Designing a minibinder against SUKH-1

The target is the SMI1/KNR4 family protein SUKH-1, from Weeksellaceae.

Target sequence: MTVEYLKIFLKYPRIDEDINKGVPEKEIELLEQAYNNSKPFPKVLKELIFLAGNYCFAVDYSIYDSPFEMQDQERLELLELHKLIIPRPFFFICLASYGLPLFIFLDEGDNPSLNQLEENPIPEKYFRRVNGTLPELIKLRISNHLKGFSMF

Starting binder sequence: MSEEEARRAAKARVKRLMKRMLADPLVRAYRAAHPGARSIKEVFLRFFIEHRGAGNFSEEEIRLLAEVFRERPAGRARRLRALAERVLRQ

Folding the sequences together gives this model.
């Protein structure tokens, strides 16, 4: 896979004892079937999953043991707790430091803006835009760590 | 209830507890005073190590959080496990 957006993970495949753990391209196709009606993921998301889909040191999975557990459980919570069906293809990236999920829409091009789920999401207002994209967030977090500041 | 269902239920309870902690005035003050913490999970465990009994959190809730965080969390497991074990020893 040609890496275009997340080249920072080629330079920093690990930070201290934290090593990114990727997912094979064949398994990405299965995720595209499951979450994007077999349409390709945004390129930045394909890269994230390929380089760090089983574990990414630059994202927080909260109480979950893996990003896929986070994905499944947060989707279940939307349906069962909030009674909410998001009417667009989307993908949770991580939980923000405030405990609310960050996600992208899968129909906004190859490097979409990040969104944050509202605390009490309803169909009329379930998210807000976050200023920035996934590569920018990752670069900021790695930069903060290298300067001795918190990554999260 | 299966073991997997019990783990999921425990994680759900801890997730709700984490939301309460993020809103708690004492936890918020503690977090602001520790801007170098590596993760919010570390902040919560250190808060309980230093200020156990200070807030609106029961011993059952504190121990449940520490037990969930002691299990194999991805990535930063060694440091978090050590802090969780300190909470459980208190």
């Amino acid at each position: 896979m040609t890496v275009e957006y997340l080249k920072i993970f080629l330079k920093y495949p690990r930070i201290d004892e934290d090593i990114n753990k990727g997912v094979p391209e064949k398994e990405i196709e299965l995720l595209e079937q499951a979450y994007n009606n077999s349409k390709p993921f945004p390129k930045v998301l394909k890269e994230l999953i390929f380089l760090a889909g089983n574990y990414c040191f630059a994202v927080d999975y909260s109480i979950y043991d893996s990003p896929f557990e986070m994905q499944d459980q947060e989707r279940l919570e939307l349906l069962e707790l909030h009674k909410l069906i998001i009417p667009r293809p989307f993908f949770f990236i991580c939980l923000a430091s405030y405990g609310l999920p960050l996600f992208i829409f899968l129909d906004e091009g190859d490097n979409p803006s990040l969104n944050q789920l509202e605390e009490n999401p309803i169909p009329e207002k379930y998210f807000r835009r976050v200023n920035g994209t996934l590569p920018e967030l990752i670069k900021l977090r790695i930069s903060n760590h290298l300067k001795g500041f918190s990554m999260f | 209830m299966s073991e997997e269902e019990a783990r999921r239920a425990a994680k759900a309870r801890v997730k709700r507890l984490m939301k309460r902690m993020l809103a708690d005035p004492l936890v918020r003050a503690y977090r602001a005073a520790h801007p170098g913490a590596r993760s919010i999970k570390e902040v919560f465990l250190r808060f309980f190590i230093e200020h156990r009994g200070a807030g609106n959190f029961s011993e059952e809730e504190i121990r449940l959080l520490a037990e969930v965080f002691r299990e194999r969390p991805a990535g930063r497991a060694r440091r978090l496990r050590a802090l969780a074990e300190r909470v459980l020893r208190q």

Every structure and outcome here comes from computational prediction, not from measurement.

Q: Binder Gly75 sits in a loop and only grazes target Asp18 and Tyr55. Tell me if proline in place of Gly75 compromises binding.

A: It doesn't; it strengthens predicted binding. Pro75 rests against target Glu17, and binder Arg72 gains bonds to target Ile63 and Asp65, though some hydrogen bonds elsewhere disappear. Proline may stiffen the loop in a useful shape. This design becomes the reference, the best so far, on which mutations are made and judged.

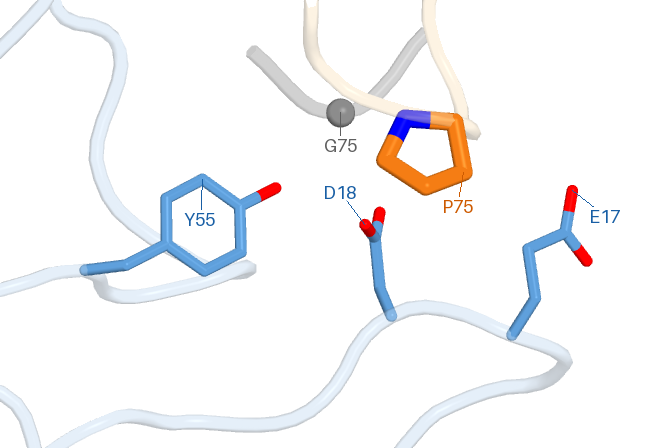
Proline (orange) in place of Gly75 (gray), with target Glu17, Asp18 and Tyr55 (blue) and the old binder overlaid on the new pose. These views use one predicted model apiece and draw its polar contacts as dashes; a bond that most other predictions lack is treated as absent in the text.

Q: Next door, binder Ala74 lies against target Tyr55. Explain how asparagine in place of Ala74 changes binding.

A: It erodes predicted binding. Asn74 still meets Tyr55, but the binder loses contacts from Arg7 to target Asp65 and from Arg76 to target Asp18. The polar amide may be partly buried without a compensating hydrogen bond. Alanine stays.

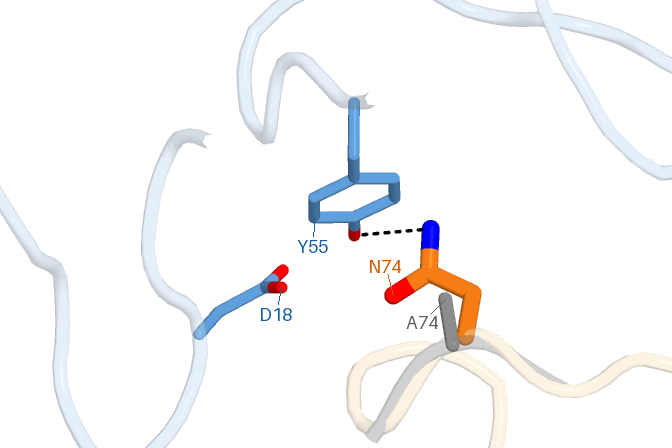
Asparagine in place of Ala74, with target Asp18 and Tyr55.

Q: Binder Ala77, in the same loop, has no steady contact with the target. Tyrosine in place of Ala77: good idea or bad idea for binding?

A: Good idea; predicted affinity rises. Tyr77 hydrogen-bonds to target Asp60, and binder Lys41 settles against target Ser62. The longer side chain probably helps by reaching a partner that alanine cannot. This design is the new reference.

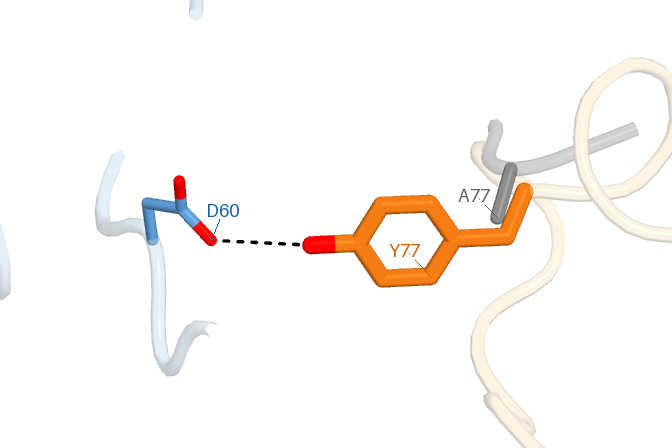
Tyrosine in place of Ala77, with target Asp60.

Q: With Tyr77 present, binder Ala74 still touches target Tyr55. Is the effect of asparagine in place of Ala74 now positive, negative, or null?

A: About null, as modelled. This time Asn74 hydrogen-bonds to Tyr55, while binder Arg76 gives up its own bond to that residue and engages target Asp16 and His145. Gains and losses around the loop seem to cancel, suggesting that a mutation's cost depends on its neighbours. The reference keeps alanine.

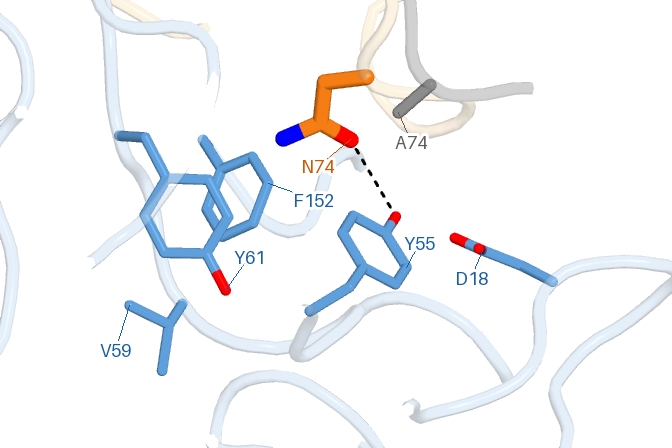
Asparagine in place of Ala74, with target Asp18, Tyr55, Val59, Tyr61 and Phe152.

Q: Lys15, on the binder's first helix, forms salt bridges with target Glu74 and Glu77. Could you estimate whether histidine in place of Lys15 strengthens, weakens or preserves binding?

A: Weakens it greatly, by this prediction. His15 manages a hydrogen bond to Glu77, but the salt bridges vanish, as do hydrogen bonds from binder Arg72, Arg76 and Tyr77. Shorter and mostly uncharged, histidine is probably a poor match for this acidic patch. Lysine stays.

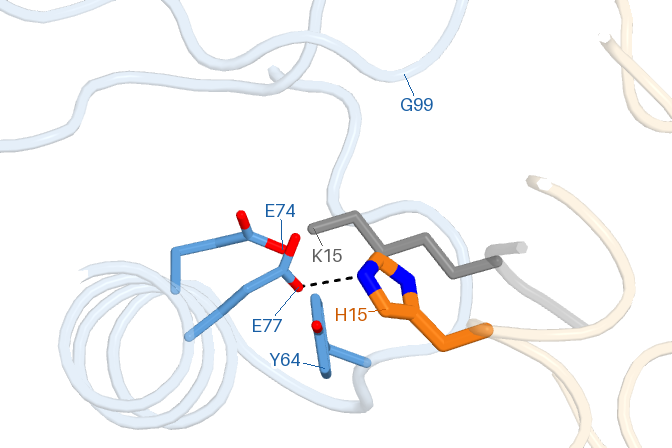
Histidine in place of Lys15, with target Tyr64, Glu74, Glu77 and Gly99.

Q: Binder loop residue Arg72 leans on target Ile63, hydrogen-bonds to the backbone of Ile63 and Tyr64, and pairs with Asp65. Is binding better with tryptophan in place of Arg72, or not?

A: Not. It is predicted to be far worse. Trp72 lies against target Ser62 and Ile63 without arginine's polar bonds, and binder Phe69 loses touch with Ile63. The bulky ring may crowd this spot, and it is not kept.

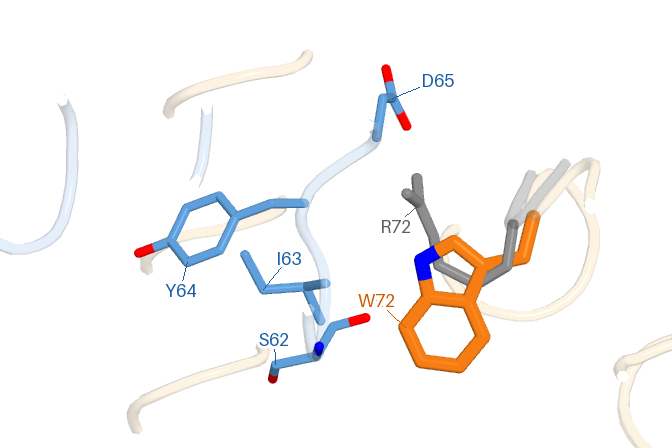
Tryptophan in place of Arg72, with target Ser62, Ile63, Tyr64 and Asp65.

Q: Phe69, on the binder's fourth helix, touches target Ile63, while binder Arg72 engages Ile63 through Asp65. Tell me if glutamate in place of Phe69, together with tyrosine in place of Arg72, compromises binding.

A: Yes, predicted binding is severely compromised. No reliable pose emerges, so the new contacts are unknown. A charge beside hydrophobic Ile63 and a ring at binder position 72 could both hurt, but their effects cannot be separated. The reference stands.

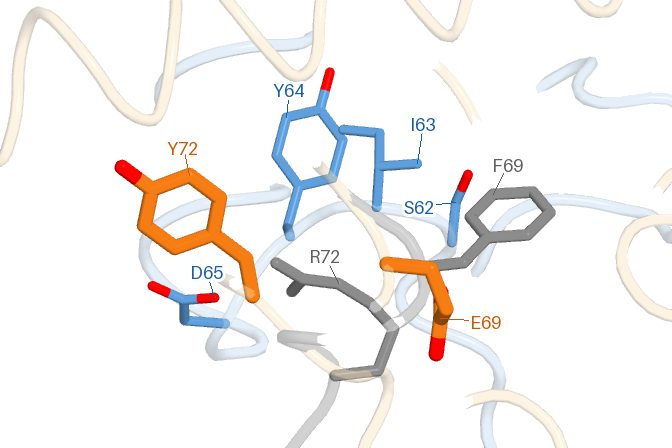
Glutamate in place of Phe69 and tyrosine in place of Arg72, overlaid on the earlier design's pose, with target Ser62, Ile63, Tyr64 and Asp65.

Q: Lys11, on the binder's first helix, lies along target Ile63 and forms salt bridges with Asp65 and Glu69. Explain briefly how tyrosine in place of Lys11 changes binding.

A: It sharply erodes predicted binding. Tyr11 contacts target Ile63 and Tyr64 and bonds to the Ile63 backbone, while binder Phe69 loses its contact there. The new packing apparently cannot repay the lost salt bridges, so lysine remains.

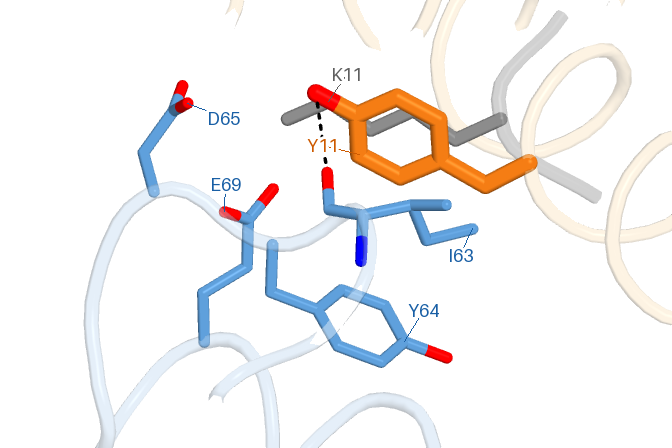
Tyrosine in place of Lys11, with target Ile63, Tyr64, Asp65 and Glu69.

Q: Binder loop residue Arg76 nestles against target Tyr55, Phe57 and Phe152, hydrogen-bonding to Tyr55 and the backbone of Cys56, Phe57 and Val59. Tyrosine in place of Arg76: good idea or bad idea?

A: Bad idea; modelled binding drops steeply. Tyr76 touches target Asp18, Tyr55 and Phe152, and its backbone bonds to Asp18, but arginine's hydrogen-bond network is gone. A lone hydroxyl probably cannot stand in for arginine's many donors. Arginine stays.

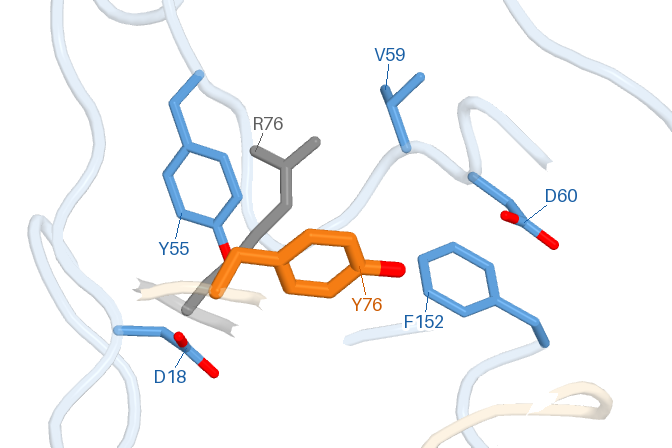
Tyrosine in place of Arg76, with target Asp18, Tyr55, Val59, Asp60 and Phe152 and the old binder overlaid on the new pose.

Q: Near Arg76 and its network, Arg78 on the binder's fifth helix forms a salt bridge with target Glu17. Is the effect of glycine in place of Arg76 plus proline in place of Arg78 positive, negative, or null?

A: Strongly negative for computed affinity. Gly76 offers only a backbone bond to target Asp18, Pro78 has no lasting contact, and binder Ala74, Pro75 and Tyr77 lose contacts too. Removing Arg76 is a likely cause, though proline may contribute. Neither mutation is kept.

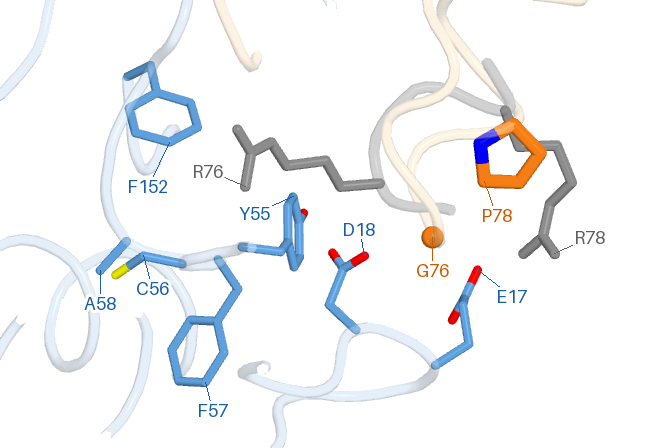
Glycine in place of Arg76 and proline in place of Arg78, with target Glu17, Asp18, Tyr55 through Ala58, and Phe152.

Q: Could you estimate whether alanine in place of Arg78, the binder's partner for target Glu17, strengthens, weakens or preserves binding?

A: Roughly preserves it, by this prediction. The salt bridge goes and the other contacts hold, suggesting that this pairing adds little. The reference is unchanged.

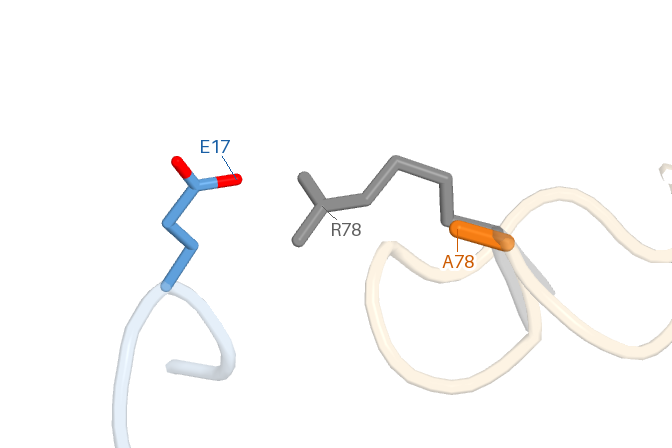
Alanine in place of Arg78, with target Glu17.

Q: Binder Arg72 still bonds to the target's backbone and Asp65. Is binding better with glutamate in place of Arg72, or not?

A: Not. Predicted binding is much worse. Glu72 only brushes target Ser62 and Ile63, and binder Ile40, Lys41 and Val68 lose their respective contacts with target Ser97, Asp60 and Ile63. Repulsion from Asp65 and poorer cover for Ile63 are plausible reasons. The mutation is dropped.

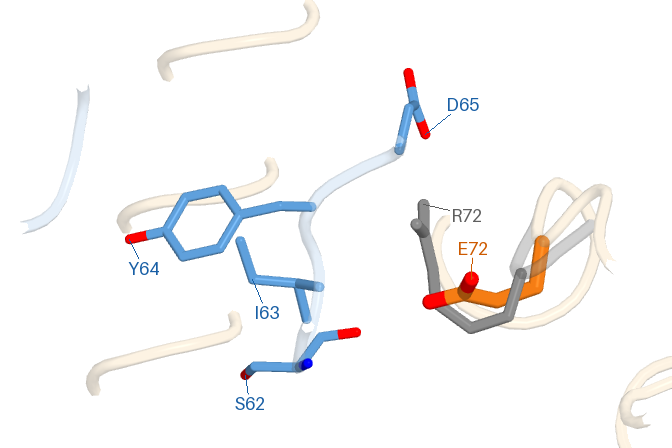
Glutamate in place of Arg72, with target Ser62, Ile63, Tyr64 and Asp65.

Q: Arg7, on the binder's first helix, has no consistent target contact in the reference. Tell me if glutamate in place of Arg7 compromises binding.

A: Yes, predicted binding is compromised. Glu7 puts a negative charge near target Asp65, and binder Arg72 loses its bond to the backbone of target Tyr64. Charge seems to matter even at a position without a steady partner. Arginine stays.

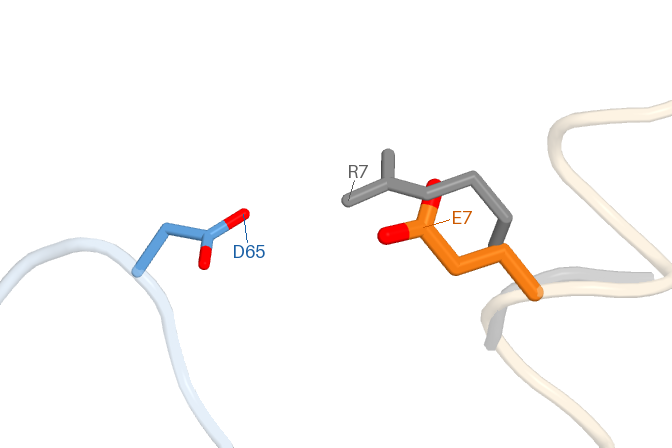
Glutamate in place of Arg7, with target Asp65.

Q: Ser39, in another binder loop, just skims target Ser150 and Phe152. Explain how isoleucine in place of Ser39 changes binding.

A: It leaves predicted binding about as is. Ile39 rests on Ser150, but binder Lys19 loses a salt bridge to target Glu77, and binder Arg76 sheds some contacts. These changes may offset each other, and serine is retained.

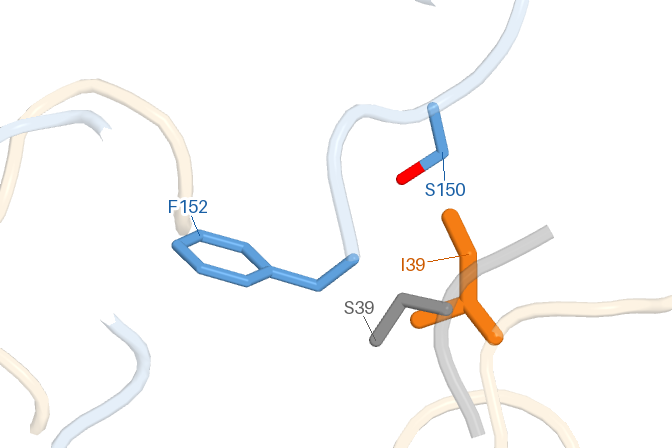
Isoleucine in place of Ser39, with target Ser150 and Phe152.

Q: Return to binder Arg76, which sits among the target's aromatic rings and bonds to its backbone. Phenylalanine in place of Arg76: good idea or bad idea?

A: Bad idea; expected binding falls a long way. Phe76 touches only target Phe152, and binder Ala74 parts from target Tyr55. A ring without hydrogen-bond donors appears unable to satisfy this site. The reference stands.

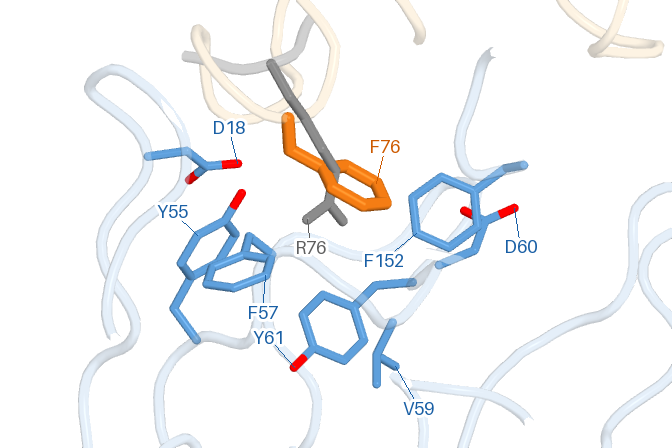
Phenylalanine in place of Arg76, with target Asp18, Tyr55, Phe57, Val59 through Tyr61, and Phe152.

Q: Binder loop residue Ala37 touches target Phe149 and shares a backbone hydrogen bond with Ser150, while binder Arg72 engages target Ile63 through Asp65. Is the effect of arginine in place of Ala37 plus leucine in place of Arg72 positive, negative, or null?

A: Strongly positive for predicted affinity. Arg37 contacts target Gly148 and bonds to its backbone, and Leu72 sits against target Ile63. Binder Gly36 and Ile40 gain backbone-to-backbone bonds with target Ser150 and Phe152, respectively, while the losses include binder Tyr77's bond to target Asp60. A closer fit along the target's tail and compact hydrophobic packing at Ile63 may both help, but neither mutation is tested alone. Both are kept.

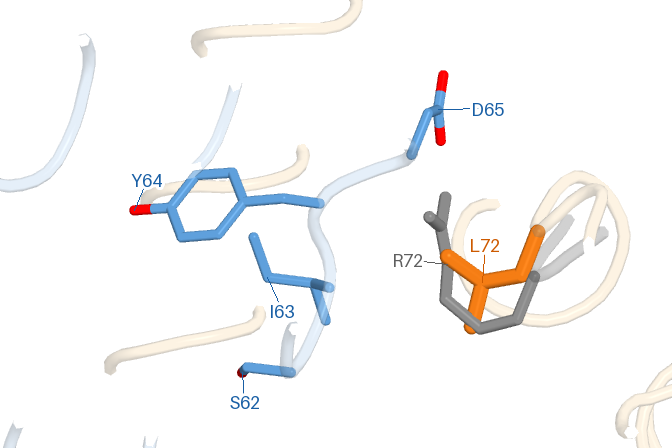
Leucine in place of Arg72, with target Ser62, Ile63, Tyr64 and Asp65.

This last design, carrying Arg37, Leu72, Pro75 and Tyr77, is the best overall. Its interface is modelled with confidence, and it is predicted to bind far better than the starting design.

Final binder sequence: MSEEEARRAAKARVKRLMKRMLADPLVRAYRAAHPGRRSIKEVFLRFFIEHRGAGNFSEEEIRLLAEVFRELPAPRYRRLRALAERVLRQ

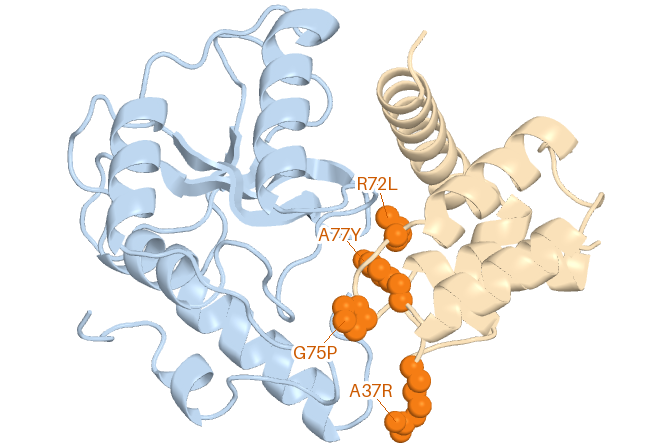
The whole final complex, with the target pale blue, the binder pale orange and the side chains that differ from the start as orange spheres.

The predictions favor a binder that meets this target's acidic surface with positive charge: Lys11 for target Asp65 and Glu69, and Lys15 for target Glu74 and Glu77. They also favor arginine at binder position 76, where it can lie against target Tyr55 and Phe152 while bonding to the backbone of Cys56, Phe57 and Val59. In that binder loop, they prefer Pro75 and Tyr77, although the tyrosine's hydrogen bond does not persist, and Ala74 does at least as well as asparagine. Binder positions 39 and 78 look more tolerant.

Target Ile63 is best served by a hydrophobic cluster of binder Val68, Phe69 and Leu72, with the leucine supported only alongside Arg37, whose loop follows the target's tail. The predictions argue against glutamate at binder positions 7 and 72, aromatic rings at 11, 72 and 76, and histidine at 15.